Q: The target is a regulator of ribonuclease activity B domain-containing protein from Xanthomonadaceae: MITKEMMQAFFSDTRQKNIEAGESWSIDEVCRWSYFFVDEDGEALLPVAQHMESLGYTVVGITEPDGEEDPFFYLQVDKLEQHTPESLQARVEALYAIAEQFEIADYDGMNVVAA

The starting nanobody, numbered sequentially along its chain, is: EVQLVESGGGVVQPGGSLRLSCAASGFLIGPAIMYWYRQAAGIERELIASIARRGSTDYVKSVKGRFTISRDNSENTMYLQMNSLRAEDTGLYYCAKRFSLYNGNDLEDDNFALYWGQGTLVTVSS

Predicted starting complex, target first:
Amino acid sequence: MITKEMMQAFFSDTRQKNIEAGESWSIDEVCRWSYFFVDEDGEALLPVAQHMESLGYTVVGITEPDGEEDPFFYLQVDKLEQHTPESLQARVEALYAIAEQFEIADYDGMNVVAA
Amino acid sequence: EVQLVESGGGVVQPGGSLRLSCAASGFLIGPAIMYWYRQAAGIERELIASIARRGSTDYVKSVKGRFTISRDNSENTMYLQMNSLRAEDTGLYYCAKRFSLYNGNDLEDDNFALYWGQGTLVTVSS
Repeated sequence: MITKEMMQAFFSDTRQKNIEAGESWSIDEVCRWSYFFVDEDGEALLPVAQHMESLGYTVVGITEPDGEEDPFFYLQVDKLEQHTPESLQARVEALYAIAEQFEIADYDGMNVVAA
Repeated sequence: EVQLVESGGGVVQPGGSLRLSCAASGFLIGPAIMYWYRQAAGIERELIASIARRGSTDYVKSVKGRFTISRDNSENTMYLQMNSLRAEDTGLYYCAKRFSLYNGNDLEDDNFALYWGQGTLVTVSS
């Protein structure tokens, strides 16, 4: 289970990484969050992309498979938004539910950068 | 909701066998990147086996040739077949699902999280 403690650690690690790199942005403010859906069939991801766009996400695109370790297509969607560890945990659950609804292989994570 | 439930642990004599199960819900186990870890008392959890999205497997040296990871997509369940068990195999056994968690533009960042089950105890003793 991804716990609240794991999400709290992710926030702490990101704050520390930003301090060490001299970055001025904070994970606690509005950031650019990226979310990745995966399937072995790239066409299966198109309905998910449309659904996410209707929910206010920006569809970045679908990345083709790269190498033998990762033989799957990845749909990236972005949103400018603010999270807490708690809201991010809730988002993970909601995005897994969407992957299940559309019967795609997985919802496989996120990235955060400056807005 | 993503959940993982391990079962099949127990007490077995050296040289014996056990099969552990990891029942998954909230995702399809077949294309997932999945792991088996174990933890002996007083030691950090140790990765022992992995199965990639396409089903290729990898093992740490101490279990290679004795343990086999597999999955049954119709039951949404992953397995660990453990043969030729030794006393040093005693511990809590966990299945885990990879979840990518990046904090930079480079998607090859070291950060990722794991969904964990509750673990199942394996005791190898005479």

A: Every structure and binding outcome here is computed rather than measured.

Q: The binder's Pro31, in CDR1, rests against the target's Phe72 and Ala105. Does P31E enhance affinity over the starting design?

A: No, predicted affinity is diminished. The variant has no reliably modelled pose, so its contacts are unknown. A flexible, charged glutamate probably suits this nonpolar patch less well than a compact proline.

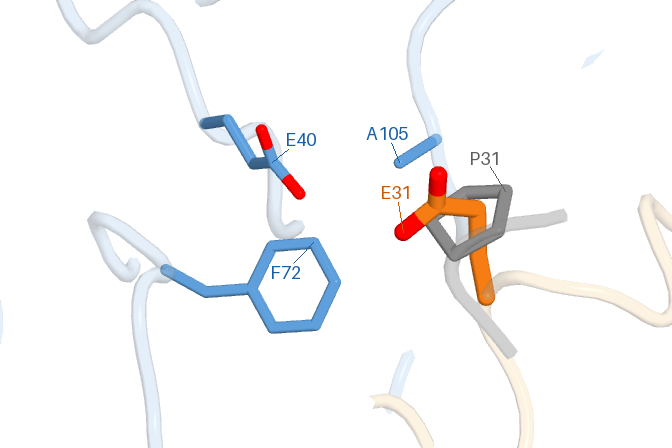
P31E is shown with the old side chain in gray, the new one in orange and target residues Glu40, Phe72 and Ala105 in blue. Only one of the repeated predictions is pictured each time, with dashes for its possible hydrogen bonds; the text goes by what most predictions agree on, which may be fewer bonds.

Q: Arg53 in CDR2 touches the target's Phe72 and forms salt bridges with its Asp106 and Asp108. How does R53Y affect the bound state?

A: Its predicted stability is essentially unaltered, so the starting design remains the incumbent. Tyr53 lies against target Pro71 and Phe72, while binder Arg54 leaves Pro71. The ring's packing may roughly repay the lost salt bridges.

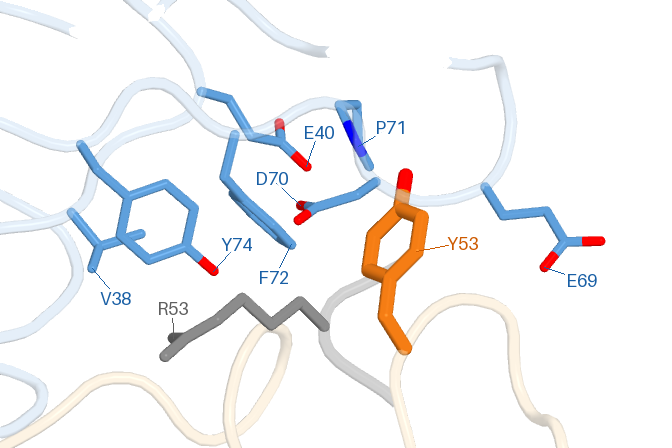
R53Y is shown with target residues including Asp70, Pro71, Phe72 and Tyr74.

Q: Phe99 in CDR3 nestles among the target's Ile2, Val92, Tyr96 and Tyr107 through Met110. Does F99H make the nanobody bind better?

A: No, it is predicted to bind far worse, and no dependable pose emerges. Histidine is smaller and more polar, so it probably fills this largely hydrophobic pocket poorly and pays to shed water.

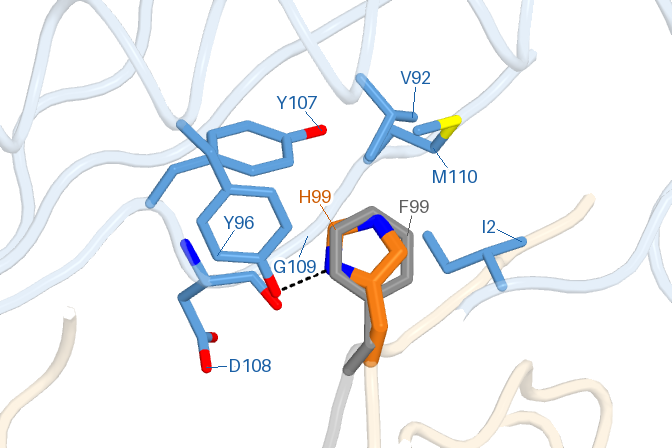
F99H appears among target residues including Ile2, Val92, Tyr96, Tyr107 and Met110.

Q: Tyr102 in CDR3 makes backbone-to-backbone hydrogen bonds with target Met110 and Val112, and touches target Asn111. Is binding lost or gained with Y102P?

A: Predicted binding declines, and the binder's placement becomes uncertain. Proline has no amide hydrogen to donate and restricts the backbone, which would likely disrupt this strand-like pairing.

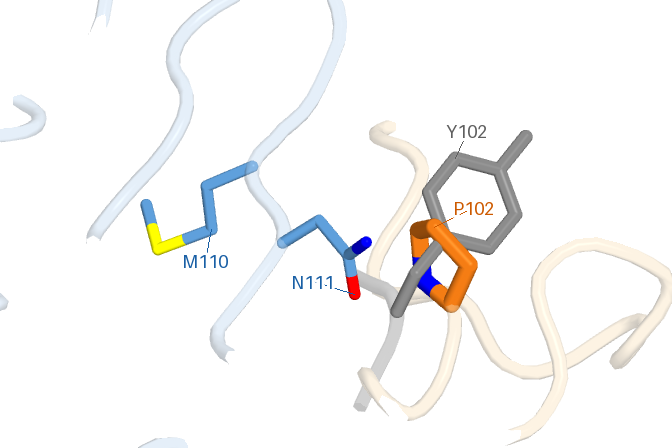
Y102P is drawn beside target Met110 and Asn111.

Q: Asp109 in CDR3 forms a salt bridge with the target's Lys17. Does the D109S design show higher affinity than the incumbent?

A: No, computed affinity is comparable, and the aspartate stays. Ser109 makes no persistent target contact. The bridge seems to add little, perhaps because water satisfies both charges nearly as well.

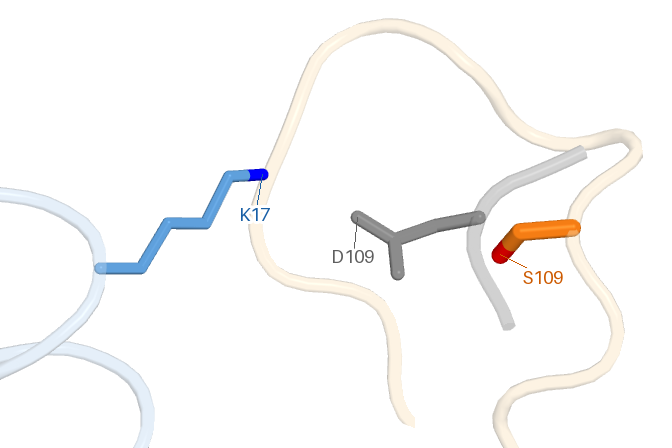
D109S is shown with target Lys17.

Q: Leu101 in CDR3 sits against the target's Phe10 and Met110. How would you characterise the impact of L101Y on the bound state?

A: It is predicted to be greatly destabilised, with no trustworthy pose to inspect. Tyrosine's rigid ring and hydroxyl may be too bulky and polar for a hydrophobic site that accommodates leucine.

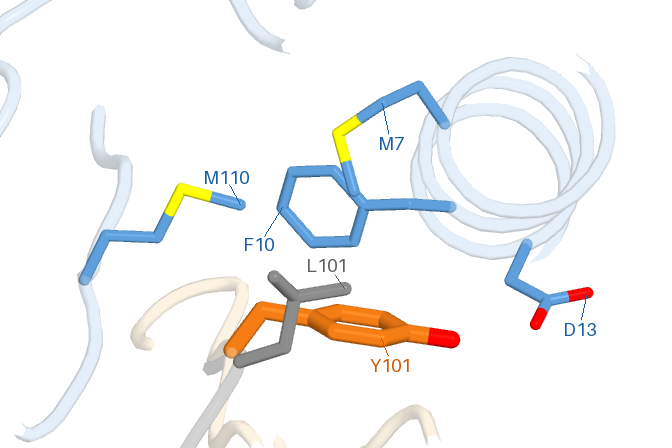
L101Y appears with target Met7, Phe10, Asp13 and Met110.

Q: Asn105 in CDR3 only grazes the target's Val113. Does N105D improve binding?

A: Yes, predicted binding goes up, and this design becomes the incumbent. Asp105 just brushes target Asn111 and Val113, while binder Arg54 gains contact with target Asp70. These small changes do not clearly explain the gain.

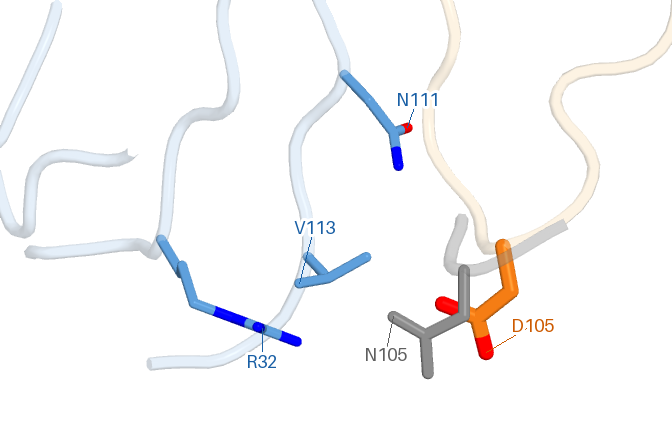
N105D is drawn with target Arg32, Asn111 and Val113.

Q: Back at binder Leu101, which leans on target Phe10 and Met110, is binding lost or gained with L101I?

A: Modelled binding declines, so leucine stays. Ile101 touches the same two residues. Binder Arg54 gains a hydrogen bond to the backbone of target Glu68, but binder Ser100 stops packing against target Asp108. Together with the tyrosine result, this suggests that leucine's shape matters as well as its hydrophobicity.

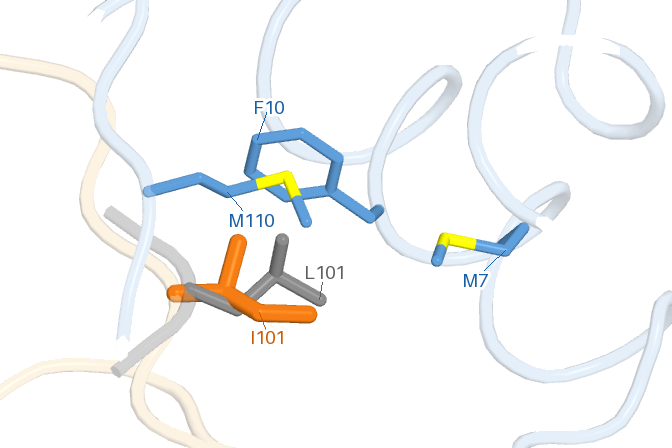
L101I is shown beside target Met7, Phe10 and Met110.

Q: Leu28 in CDR1 makes only glancing contact with target Ile104 and Ala105. Does L28R enhance affinity?

A: Yes, predicted affinity is enhanced, and the substitution is carried forward. Arg28 forms salt bridges with target Asp39 and Glu40, hydrogen bonds to the backbone of Glu103, and both touches Ala105 and pairs with its backbone. Reaching that acidic patch is the likely benefit.

Elsewhere, binder Phe27, Pro31 and Leu101 gain contact with target Asp106, Val38 and Met7, respectively. The binder gives up Arg53's salt bridge to target Asp106, Arg54's contact with target Asp70 and a hydrogen bond from Ser100 to target Asp108.

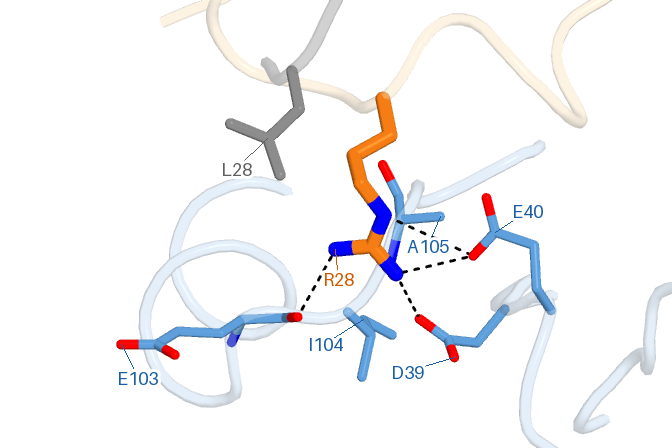
L28R appears with target Asp39, Glu40, Glu103, Ile104 and Ala105.

Q: With binder Arg28 now engaging target Asp39, Glu40, Glu103 and Ala105, what does R28S do to the bound state?

A: The modelled complex is destabilised, so arginine is retained. Ser28 keeps the Ala105 contacts but loses the salt bridges and the bond to Glu103. Binder Phe27 also leaves target Asp106, and binder Arg53 leaves target Phe72. This supports the idea that arginine's reach and charge matter beyond the backbone pairing.

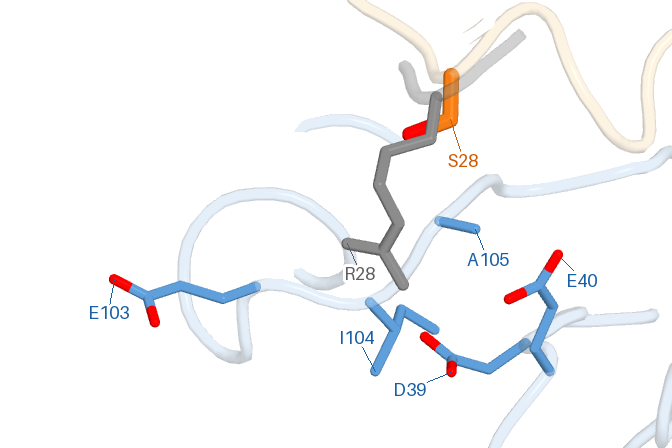
R28S is drawn with target Asp39, Glu40, Glu103, Ile104 and Ala105.

Q: Gly55 in CDR2 has no lasting contact with the target. Does G55S make the nanobody bind better?

A: No, predicted binding stays about the same, and glycine remains. Ser55 finds no consistent partner either, which probably explains the indifference.

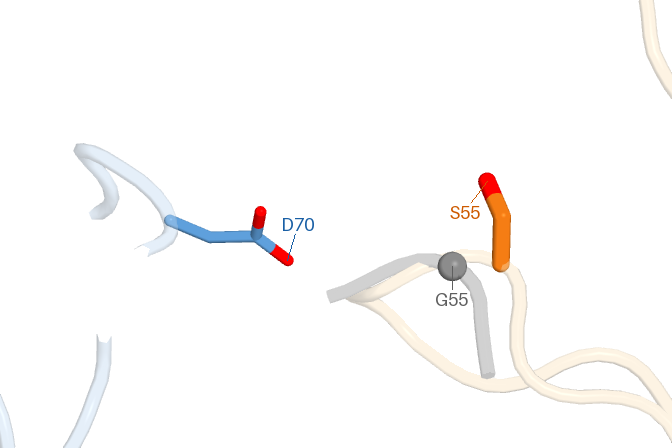
G55S is shown with target Asp70.

Q: In the incumbent, Arg54 in CDR2 hydrogen bonds to the backbone of target Pro65 and Asp66 and lies against Gly67 and Phe72. Is binding lost or gained with R54A?

A: It is predicted to be gained, making this the new incumbent. Ala54 rests on target Glu69. Arginine's partners shift from design to design, so it may never fit this loop well despite the nearby acidic residues. A small side chain may settle there at less cost.

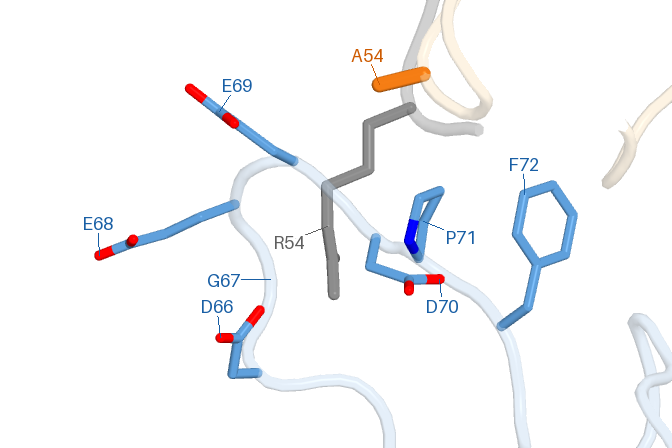
R54A appears beside the target stretch from Asp66 to Phe72.

Q: Ser100 in CDR3 pairs its backbone with those of target Asp108 and Met110. Does S100N show enhanced affinity over the incumbent?

A: Yes, computed affinity rises, and the substitution is kept. Asn100 preserves the pairing and adds a side-chain hydrogen bond to Asp108, a plausible source of the gain. Binder Tyr102 also packs against target Met110, although binder Gly104 loses its backbone bond with target Val112.

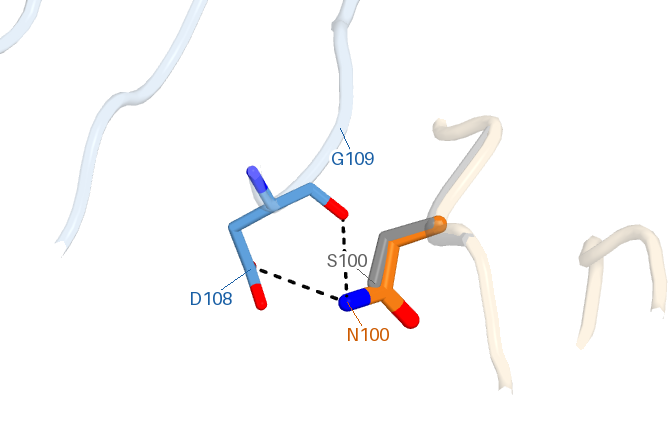
S100N is drawn beside target Asp108 and Gly109.

Q: Binder Asn100 now has that side-chain bond to target Asp108 along with the backbone pairing. What is the impact of N100V on the bound state?

A: It is strongly destabilised in the prediction. Val100 keeps the pairing and touches Asp108, but its side chain cannot hydrogen bond. Binder Gly104 regains its bond with target Val112. However, binder Arg53 loses a salt bridge that the incumbent makes with target Asp70, and binder Leu101 and Tyr102 lose packing against target Met7 and Met110, respectively. A nonpolar group branching close to the backbone may suit the aspartate poorly and disturb its neighbours.

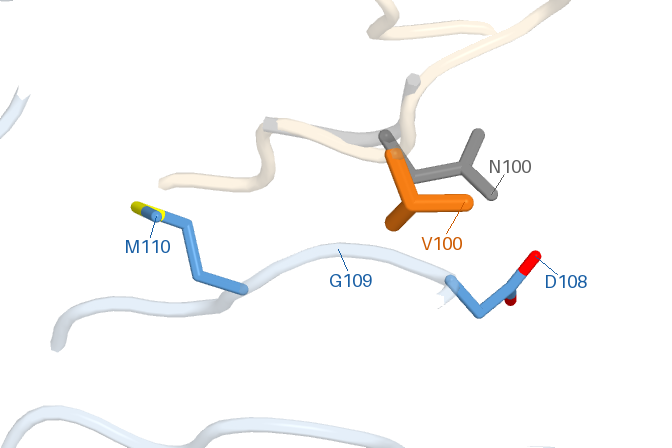
N100V is shown with target Asp108, Gly109 and Met110.

Q: Starting again from binder Asn100, bonded to target Asp108 and Met110, does N100W improve binding?

A: No, it is expected to bind worse, so asparagine stays. Trp100 keeps only the backbone pairing. Binder Gly104 again recovers its bond with target Val112, while binder Leu107 loses contact with target Asn111. Valine and tryptophan both lack the side-chain bond to Asp108, suggesting that a compact polar donor fits best.

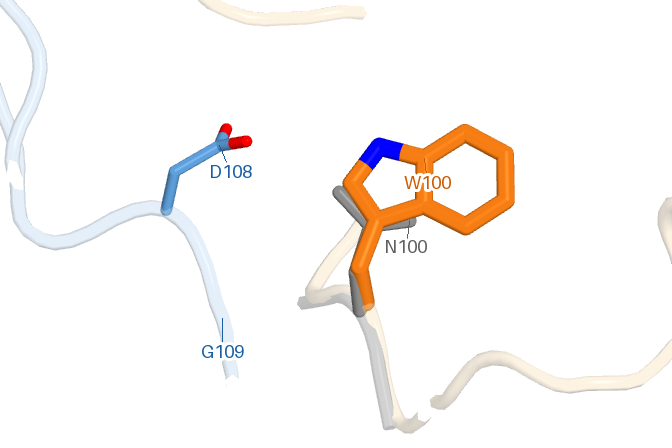
N100W appears beside target Asp108 and Gly109.

Q: Ala32 in CDR1 lightly brushes the target's Asp106. Is binding lost or gained with A32K?

A: Predicted binding declines, and alanine is retained. Lys32 lies against target Asp106 and forms salt bridges with it and Asp108, while binder Pro31 gains contact with target Glu40. However, binder Arg53 loses its bridge to target Asp70, and binder Ala54 comes off target Pro71. Lysine may compete for aspartates already served by binder Arg53 and Lys97, unsettling CDR2.

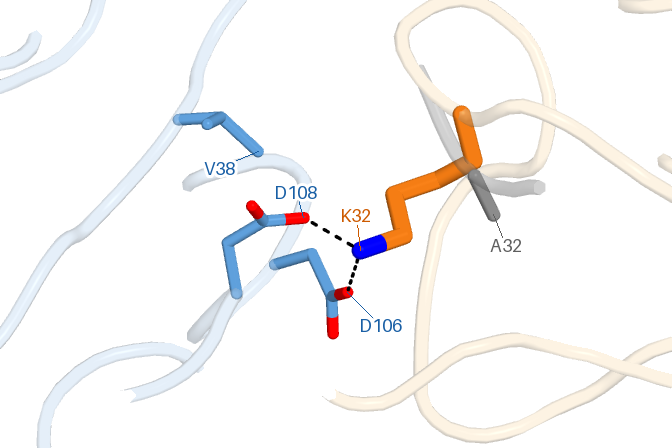
A32K is drawn with target Val38, Asp106 and Asp108.

Q: Gly26 in CDR1 skims the target's Tyr96 and Glu100. Does G26S enhance affinity?

A: No, modelled affinity is comparable, and the incumbent stands. Ser26 only grazes Glu100, so its hydroxyl apparently finds little to do.

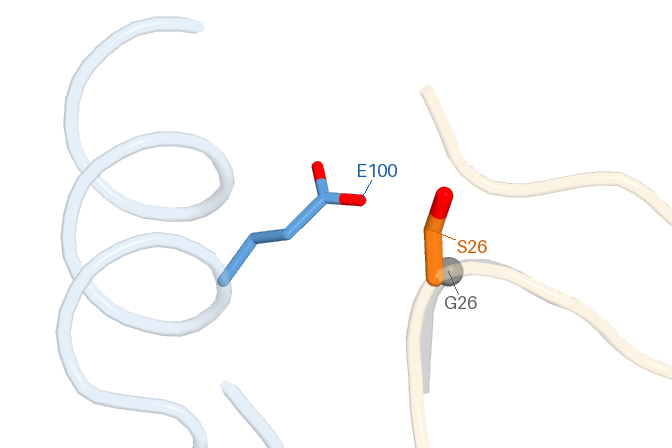
G26S is shown with target Glu100.

Q: Phe27 in CDR1 rests against the target's Asp106. How does F27Y affect the bound state?

A: It is essentially unaltered in the prediction, so phenylalanine stays. Tyr27 makes the same contact, suggesting that the shared ring does the packing and the hydroxyl adds little.

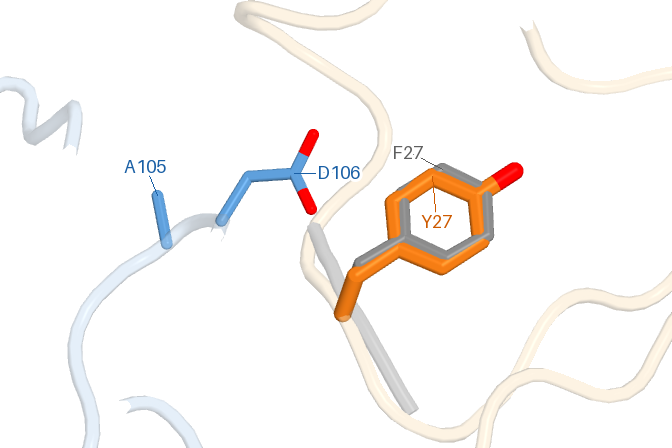
F27Y appears beside target Ala105 and Asp106.

Q: Which design ranks best overall?

A: The one carrying L28R+R54A+S100N+N105D, which is predicted to bind far better than the start and has a confidently modelled interface. Its sequence is: EVQLVESGGGVVQPGGSLRLSCAASGFRIGPAIMYWYRQAAGIERELIASIARAGSTDYVKSVKGRFTISRDNSENTMYLQMNSLRAEDTGLYYCAKRFNLYNGDDLEDDNFALYWGQGTLVTVSS

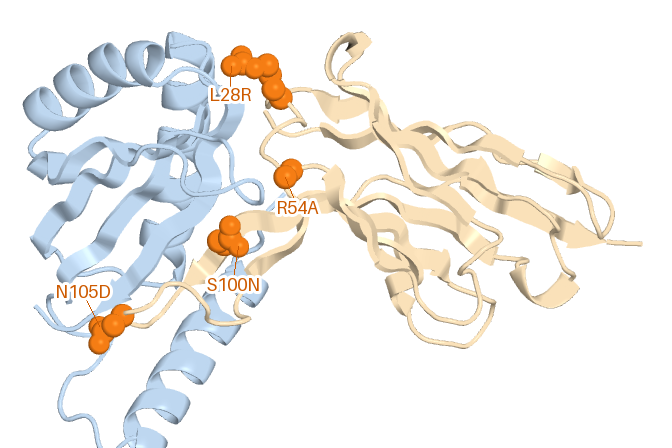
The whole final complex is shown with the target in pale blue, the binder in pale orange and the side chains that differ from the start as orange spheres.

Q: What does this target want from a binder?

A: The predictions favor a CDR3 that pairs its backbone with the target strand from Asp108 to Val112. On the binder, that means phenylalanine at 99 for the hydrophobic pocket, asparagine at 100 to bond with target Asp108, leucine at 101 against target Phe10 and Met110, and an available backbone amide at 102. They also favor arginine at 28 to reach target Asp39 and Glu40, proline at 31, alanine at 32 and 54, and, for unclear reasons, aspartate at 105. The substitutions tried at binder positions 26, 27, 53, 55 and 109 make little predicted difference.

The predictions argue against a more polar ring at 99, hydrophobic replacements at 100, a reshaped side chain at 101, proline at 102 and glutamate at 31. Although the site is acidic, they reward positive charge selectively: arginine helps at 28, but lysine at 32 and arginine at 54 both rank below alanine.